# Designing a minibinder for inosine-5'-monophosphate dehydrogenase

The target is inosine-5'-monophosphate dehydrogenase, or possibly one domain of it: MIDLGDVKKLRKKFGITQNELAIKAGVTQAYIAKLENKQIDPKLSTFNKILNALEELRARMKKIEEVMVSPVIFVGPKDKVTEAITIMAKYNISQLPVLSNGTPVGSLSEKSVVKKLGIGKICESPDLTVYEIMDESFPVISKEQSFVEVYTLLKENQAVLIEEKGKVVGIITRADILDKI

The starting binder is: SRERERRERKQVEVGDAMIKIYVTFRRRHPDDFKELGPSMARAIREYLEEVARRISPETRRKAEALLRRLARAE

The predicted pose of the binder on its target:
Amino acid sequence: MIDLGDVKKLRKKFGITQNELAIKAGVTQAYIAKLENKQIDPKLSTFNKILNALEELRARMKKIEEVMVSPVIFVGPKDKVTEAITIMAKYNISQLPVLSNGTPVGSLSEKSVVKKLGIGKICESPDLTVYEIMDESFPVISKEQSFVEVYTLLKENQAVLIEEKGKVVGIITRADILDKI
Amino acid sequence: SRERERRERKQVEVGDAMIKIYVTFRRRHPDDFKELGPSMARAIREYLEEVARRISPETRRKAEALLRRLARAE
Repeated sequence: MIDLGDVKKLRKKFGITQNELAIKAGVTQAYIAKLENKQIDPKLSTFNKILNALEELRARMKKIEEVMVSPVIFVGPKDKVTEAITIMAKYNISQLPVLSNGTPVGSLSEKSVVKKLGIGKICESPDLTVYEIMDESFPVISKEQSFVEVYTLLKENQAVLIEEKGKVVGIITRADILDKI
Repeated sequence: SRERERRERKQVEVGDAMIKIYVTFRRRHPDDFKELGPSMARAIREYLEEVARRISPETRRKAEALLRRLARAE
């Protein structure tokens, strides 16, 4: 059961202003302020309008699955680096996860490949495998977690992998965030 | 043979991909490109020249077209 103190906690948790909640609920901002400060005892019908407004505004929060790219374009650790290069060029992507049986085991980036090997070594050694040159895997987060956590991880990482039931089901890159704002 | 044709098509595909990465790397990493761009272009050119020495006239034409594209990108 939600009491009056829970309204303030939930509103702040969802990043909603008193004014936004008031507009959605059909009351004044002053009414919300007084309610949150326990200065009024609302009618049940008015309290239900406020609760319904909170639920509707929460439903508009971004979900990871609404932002993530799926299916994920990837390579395996035993694939050739030349194949990975071809995939990156074909799909115009600069970040490529390395998966083994749906599980993240590494990553490749356009920049890392160029800097680490140079184009010459890739051309001279066409049988190099992804495993031999891959970087650490991108961080992994559950599809059910908050989008705020994805945003935080992208400050330090080029991409975030999204998993469900132990398998990678999506990816979010920094470029994806710019497009979805 | 079918296997030789498949190998030659793959070689052309790799060369094409390398040129695309050269172009995108220049755009995405201009500071690194100042240092690495010339060596990238040289390596891609040498690769495509080797591919162009193969027997297949079709593969030679495609490799030579890619060499012209690389030269324009430089």

Every structure and outcome here reflects a computer model's view of the interface, and none was measured in a laboratory.

## Where the binder's helices meet the target

Does p.Ala17Pro improve binding to the target? No, the prediction is a large regression from the parent, the best design so far. Ala17, in the binder's first helix, rests against the target's Ile85. Proline keeps that contact and adds Thr86, but the binder's Glu13 and Val14 lose their hold on the target's Thr86 and Thr82. Proline cannot donate a backbone hydrogen bond, so it probably distorts this stretch of helix.

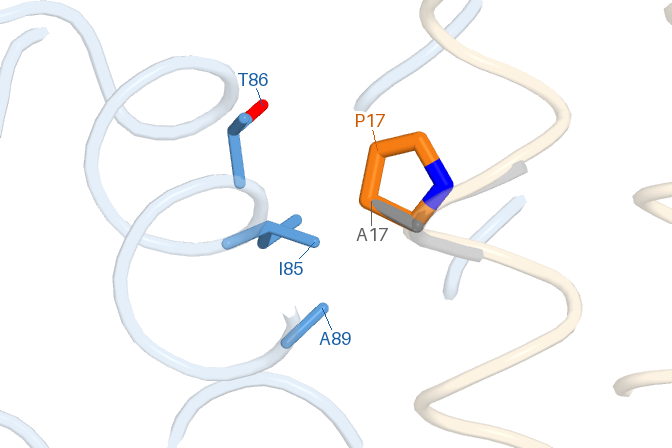
The p.Ala17Pro replacement beside the target's Ile85, Thr86 and Ala89, with the old side chain gray, the new one orange and target residues blue. Throughout, dashed lines are the polar contacts of just the one model drawn; the discussion ignores those that don't recur across predictions.

What is the likely effect of p.Ala43Pro? Likely a loss in binding. Ala43, in the binder's second helix, lies against the target's Ile119, and proline touches both Ile119 and Gly120. The extra contact does not explain the loss; strain on the helix is the more plausible cause.

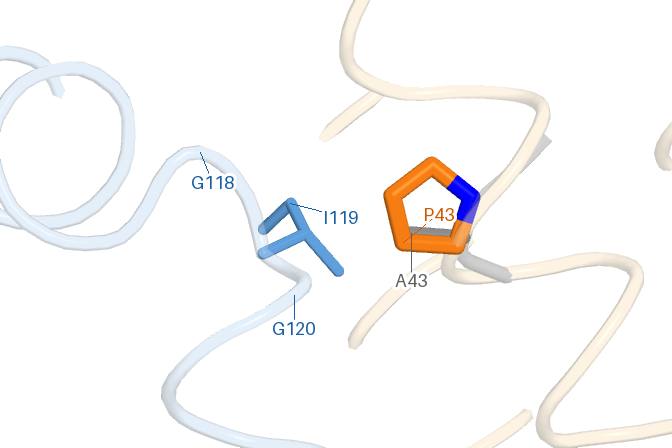
The p.Ala43Pro replacement with the target's Gly118, Ile119 and Gly120.

Is binding tighter, looser or the same with p.Ser39Ala? Tighter, by prediction. Ser39, in the binder's second helix, has no lasting contact with the target. Alanine settles against the target's Gly118, and the binder's Leu36 gains a contact with the target's Lys115. Glycine leaves room for a close approach, which a small, nonpolar, helix-favoring residue probably suits. This candidate becomes the parent.

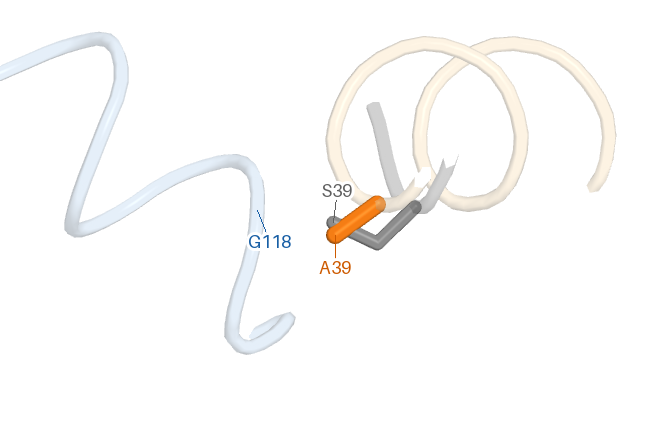
The p.Ser39Ala replacement next to the target's Gly118.

Is p.Met18Ile an improvement? No, it is a predicted regression. In the parent, Met18 of the first helix reaches the target's Ile85 and Leu117, whereas isoleucine meets Ile119 instead. The binder's Ile21 also slips off the target's Ile85, and new contacts elsewhere do not appear to compensate. A flexible, unbranched chain may fit this hydrophobic surface better than one that branches near the backbone.

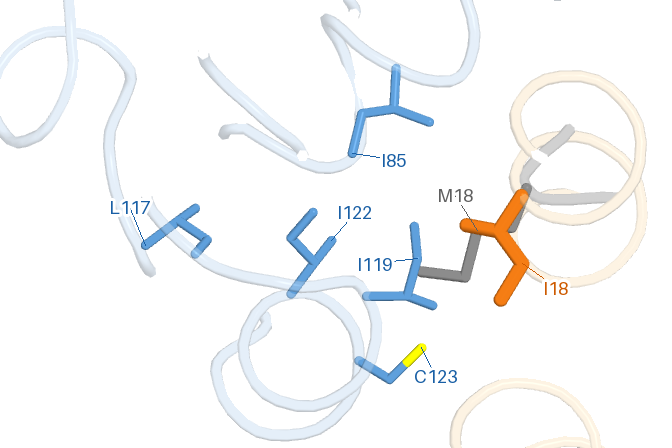
The p.Met18Ile replacement among the target's Ile85, Leu117, Ile119, Ile122 and Cys123.

What is p.Met40Ala likely to do? It likely brings a gain in binding. Met40, in the second helix, lies against the target's Val114 and Leu117, and alanine keeps only Val114. Nearby contacts rearrange: the binder's Met18 picks up the target's Cys123, its Leu36 trades Val114 for Lys111, and its Ala43 leaves Leu117. Removing bulk may let the helix seat more comfortably. This candidate, carrying p.Ser39Ala+p.Met40Ala, becomes the parent.

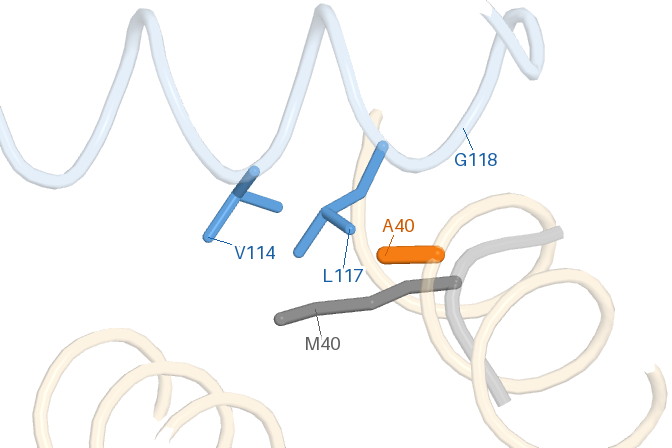
The p.Met40Ala replacement with the target's Val114, Leu117 and Gly118.

## Around the target's Glu110 and Lys111

Does p.Thr24Ser make binding tighter, looser or the same? About the same, the model suggests. Thr24, in the binder's first helix, hydrogen-bonds to the target's Glu110, and serine preserves that bond. Both carry a hydroxyl, so threonine's extra methyl group seems dispensable. The parent keeps threonine.

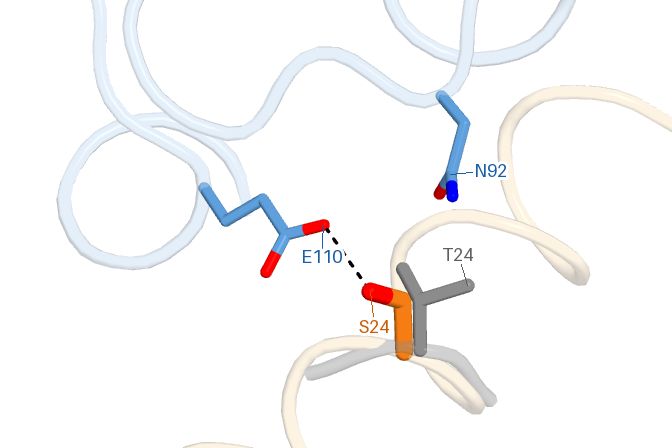
The p.Thr24Ser replacement near the target's Asn92 and Glu110.

Does p.Asp31Glu improve on the parent? No, predicted binding is neither better nor worse. At this position in the binder's second helix, neither residue makes a persistent contact with the target. Lengthening the side chain while keeping its charge probably changes little that the target can sense.

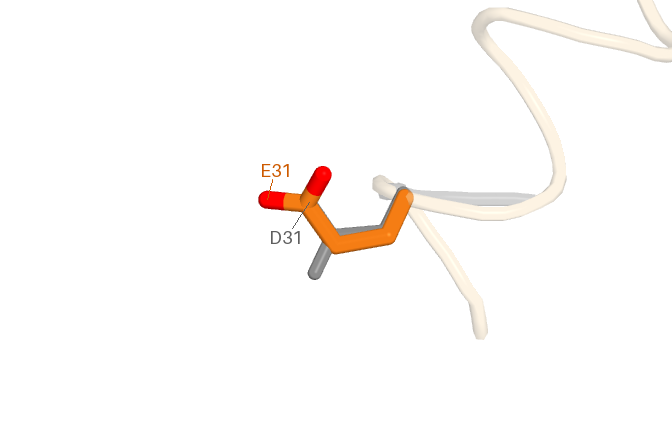
The p.Asp31Glu replacement, with no target residue close enough to draw.

What is the likely effect of p.Asp32Lys? Likely a large loss in binding. Asp32, early in the binder's second helix, lies against the target's Lys111 and forms a salt bridge with it. The new lysine only grazes Lys111. A salt bridge appears elsewhere, between the binder's Lys10 and the target's Asp127, but the binder's Lys20 and Ile44 lose the target's Ala89 and Leu117. Losing the original charge pair is the probable cause, perhaps compounded by repulsion.

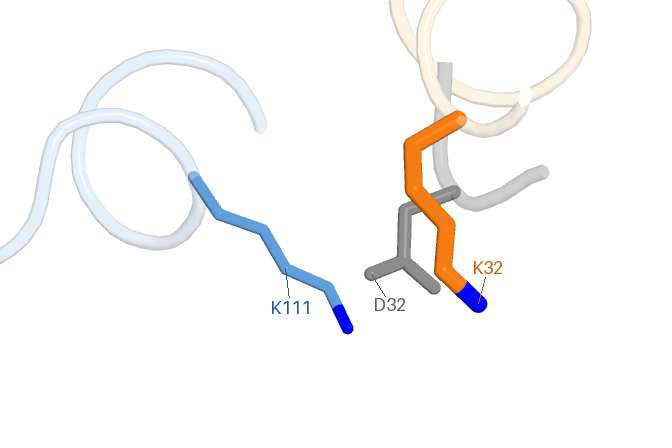
The p.Asp32Lys replacement beside the target's Lys111.

Is p.Phe25Leu tighter, looser or the same? It is predicted to be much looser. Phe25, in the binder's first helix, spans the target's Glu110, Lys111 and Val114. Leucine no longer reaches Lys111, and the binder's Thr24 loses its hydrogen bond to Glu110. The broad ring probably covers valine and the carbon stems of the charged side chains in a way that leucine cannot.

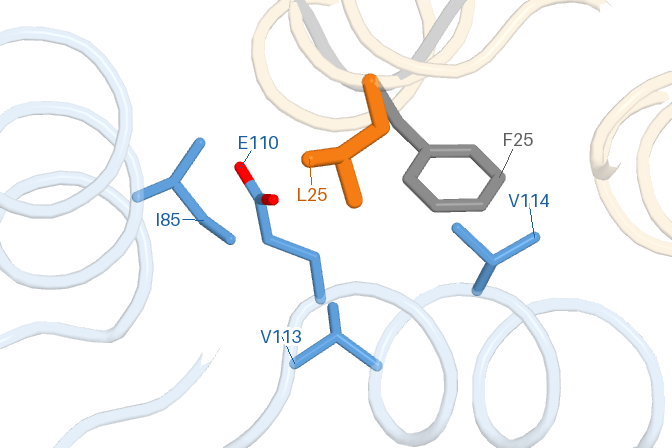
The p.Phe25Leu replacement, with the old binder laid onto the new pose, near the target's Ile85, Glu110, Val113 and Val114.

## The binder's loop and flanking helices

Does the p.His29Asn candidate bind better? No, it is predicted to be neither better nor worse. His29, in the loop between the binder's first two helices, only brushes the target's Glu110, and asparagine does likewise. So marginal a contact seems to accept either polar residue.

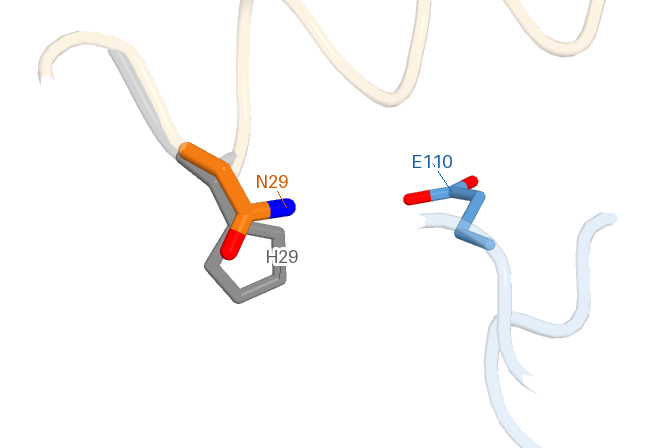
The p.His29Asn replacement near the target's Glu110.

What would p.Glu46Arg likely do? Likely nothing appreciable. Neither side chain at this second-helix position stays in touch with the target. Unlike the charge reversal at the binder's position 32, this one breaks no pairing across the interface, which may be why it is tolerated.

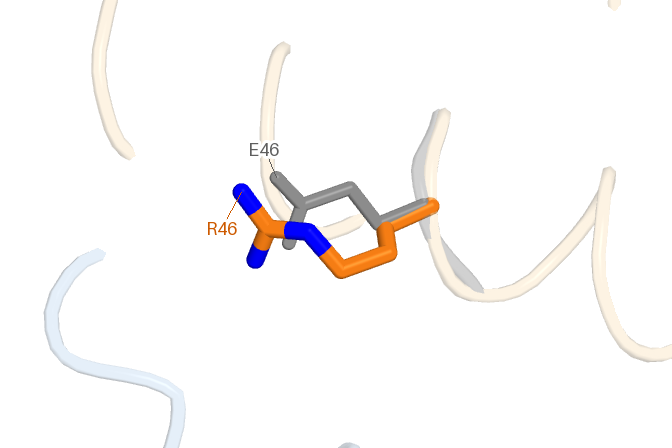
The p.Glu46Arg replacement, with no target residue near enough to show.

Does p.Ile21Val tighten binding, loosen it or leave it the same? Predicted binding stays about the same. Ile21, in the first helix, nestles against the target's Ile85 and Val113, while the shorter valine touches Ala89 instead. The binder's Met18 picks up the target's Ile85, possibly making up for what valine leaves uncovered. The parent keeps isoleucine.

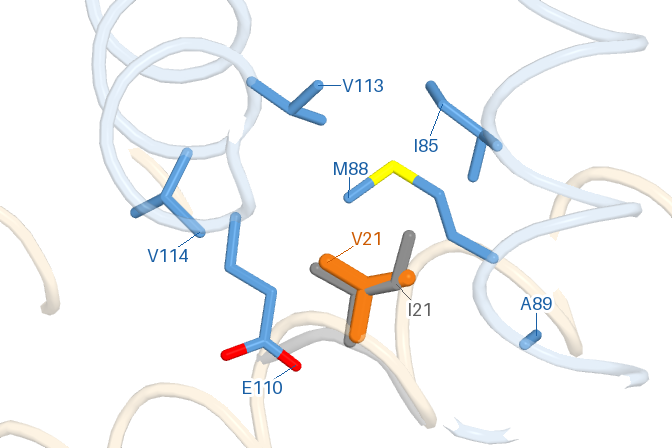
The p.Ile21Val replacement among the target's Ile85, Ala89, Val113 and Val114.

## The target's polar patch

Does p.Asp32Trp represent an improvement? No, the model predicts a large regression. Tryptophan still lies against the target's Lys111 but cannot form aspartate's salt bridge. The binder's Thr24 also loses its hydrogen bond to the target's Glu110, and its Arg28 packs less closely there. Lysine and tryptophan both fare badly at position 32, which suggests that the missing negative charge is the shared problem, though both are also bulkier.

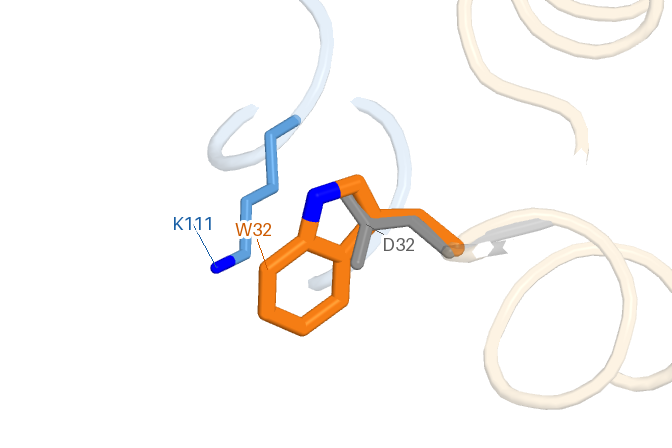
The p.Asp32Trp replacement beside the target's Lys111.

What is the likely effect of p.Thr24Arg? Likely no real change. Threonine offers a hydrogen bond to the target's Glu110. Arginine forms a salt bridge there and hydrogen-bonds to the target's Asn92 and the backbone of Met88 and Ile93. However, the binder's Arg28 gives up its bond to the Asn92 backbone and its packing against Glu110. The two arginines may compete for one site, cancelling the benefit.

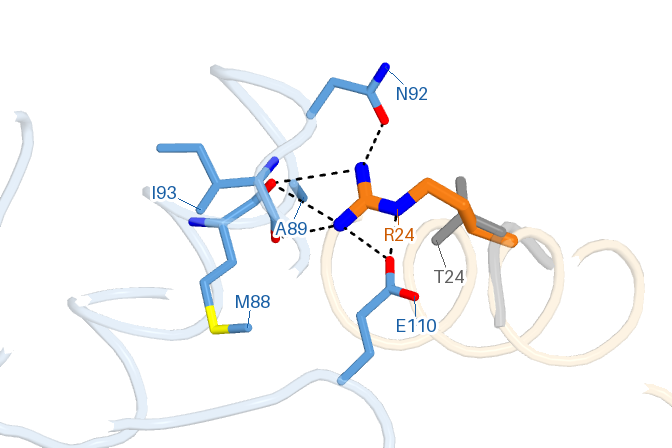
The p.Thr24Arg replacement with the target's Met88, Asn92, Ile93 and Glu110.

Is binding tighter, looser or the same with p.Arg28His? About the same, by prediction. Arg28, at the end of the binder's first helix, hydrogen-bonds to the target's Asn92, including its backbone, and forms a salt bridge with Glu110. Histidine instead hydrogen-bonds to the target's Ser94 and Glu110. One polar network apparently substitutes for the other, and the parent keeps arginine.

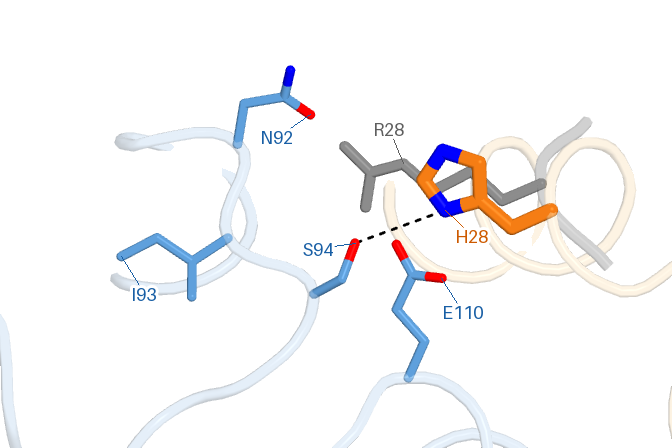
The p.Arg28His replacement with the target's Asn92, Ile93, Ser94 and Glu110.

## What the target wants from a binder

The best design overall carries p.Ser39Ala+p.Met40Ala. It is predicted to bind far better than the starting binder, with a confidently modelled interface.

Its sequence is: SRERERRERKQVEVGDAMIKIYVTFRRRHPDDFKELGPAAARAIREYLEEVARRISPETRRKAEALLRRLARAE

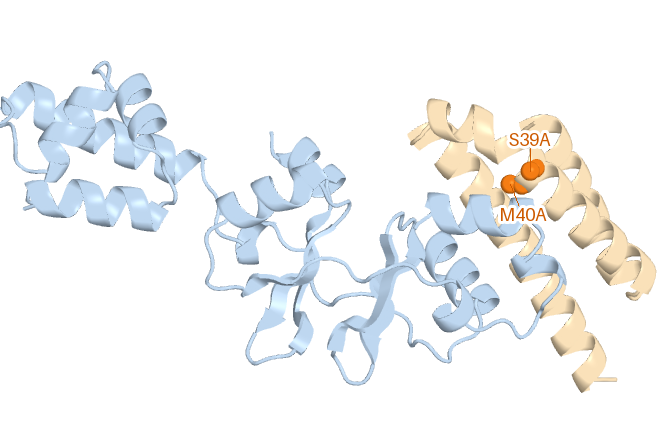
The final complex, with the target pale blue, the binder pale orange and the side chains that differ from the start as orange spheres.

The predictions favor a hydrophobic face along the binder's first helix: alanine at 17 against the target's Ile85, methionine at 18 against Leu117 and Cys123, isoleucine or valine at 21, and phenylalanine at 25 across Glu110, Lys111 and Val114. On the second helix, they favor small alanines at 39 and 40, facing the target's Gly118 and Val114.

Among the polar contacts, the clearest predicted preference is for the binder's Asp32 opposite the target's Lys111. Binder positions 24 and 28 accept different hydrogen-bond donors for the target's Glu110, and positions 29, 31 and 46 tolerate the replacements tried.

The predictions argue against proline at binder positions 17 and 43, isoleucine at 18, shrinking the ring at 25 to leucine, and giving up the negative charge at 32.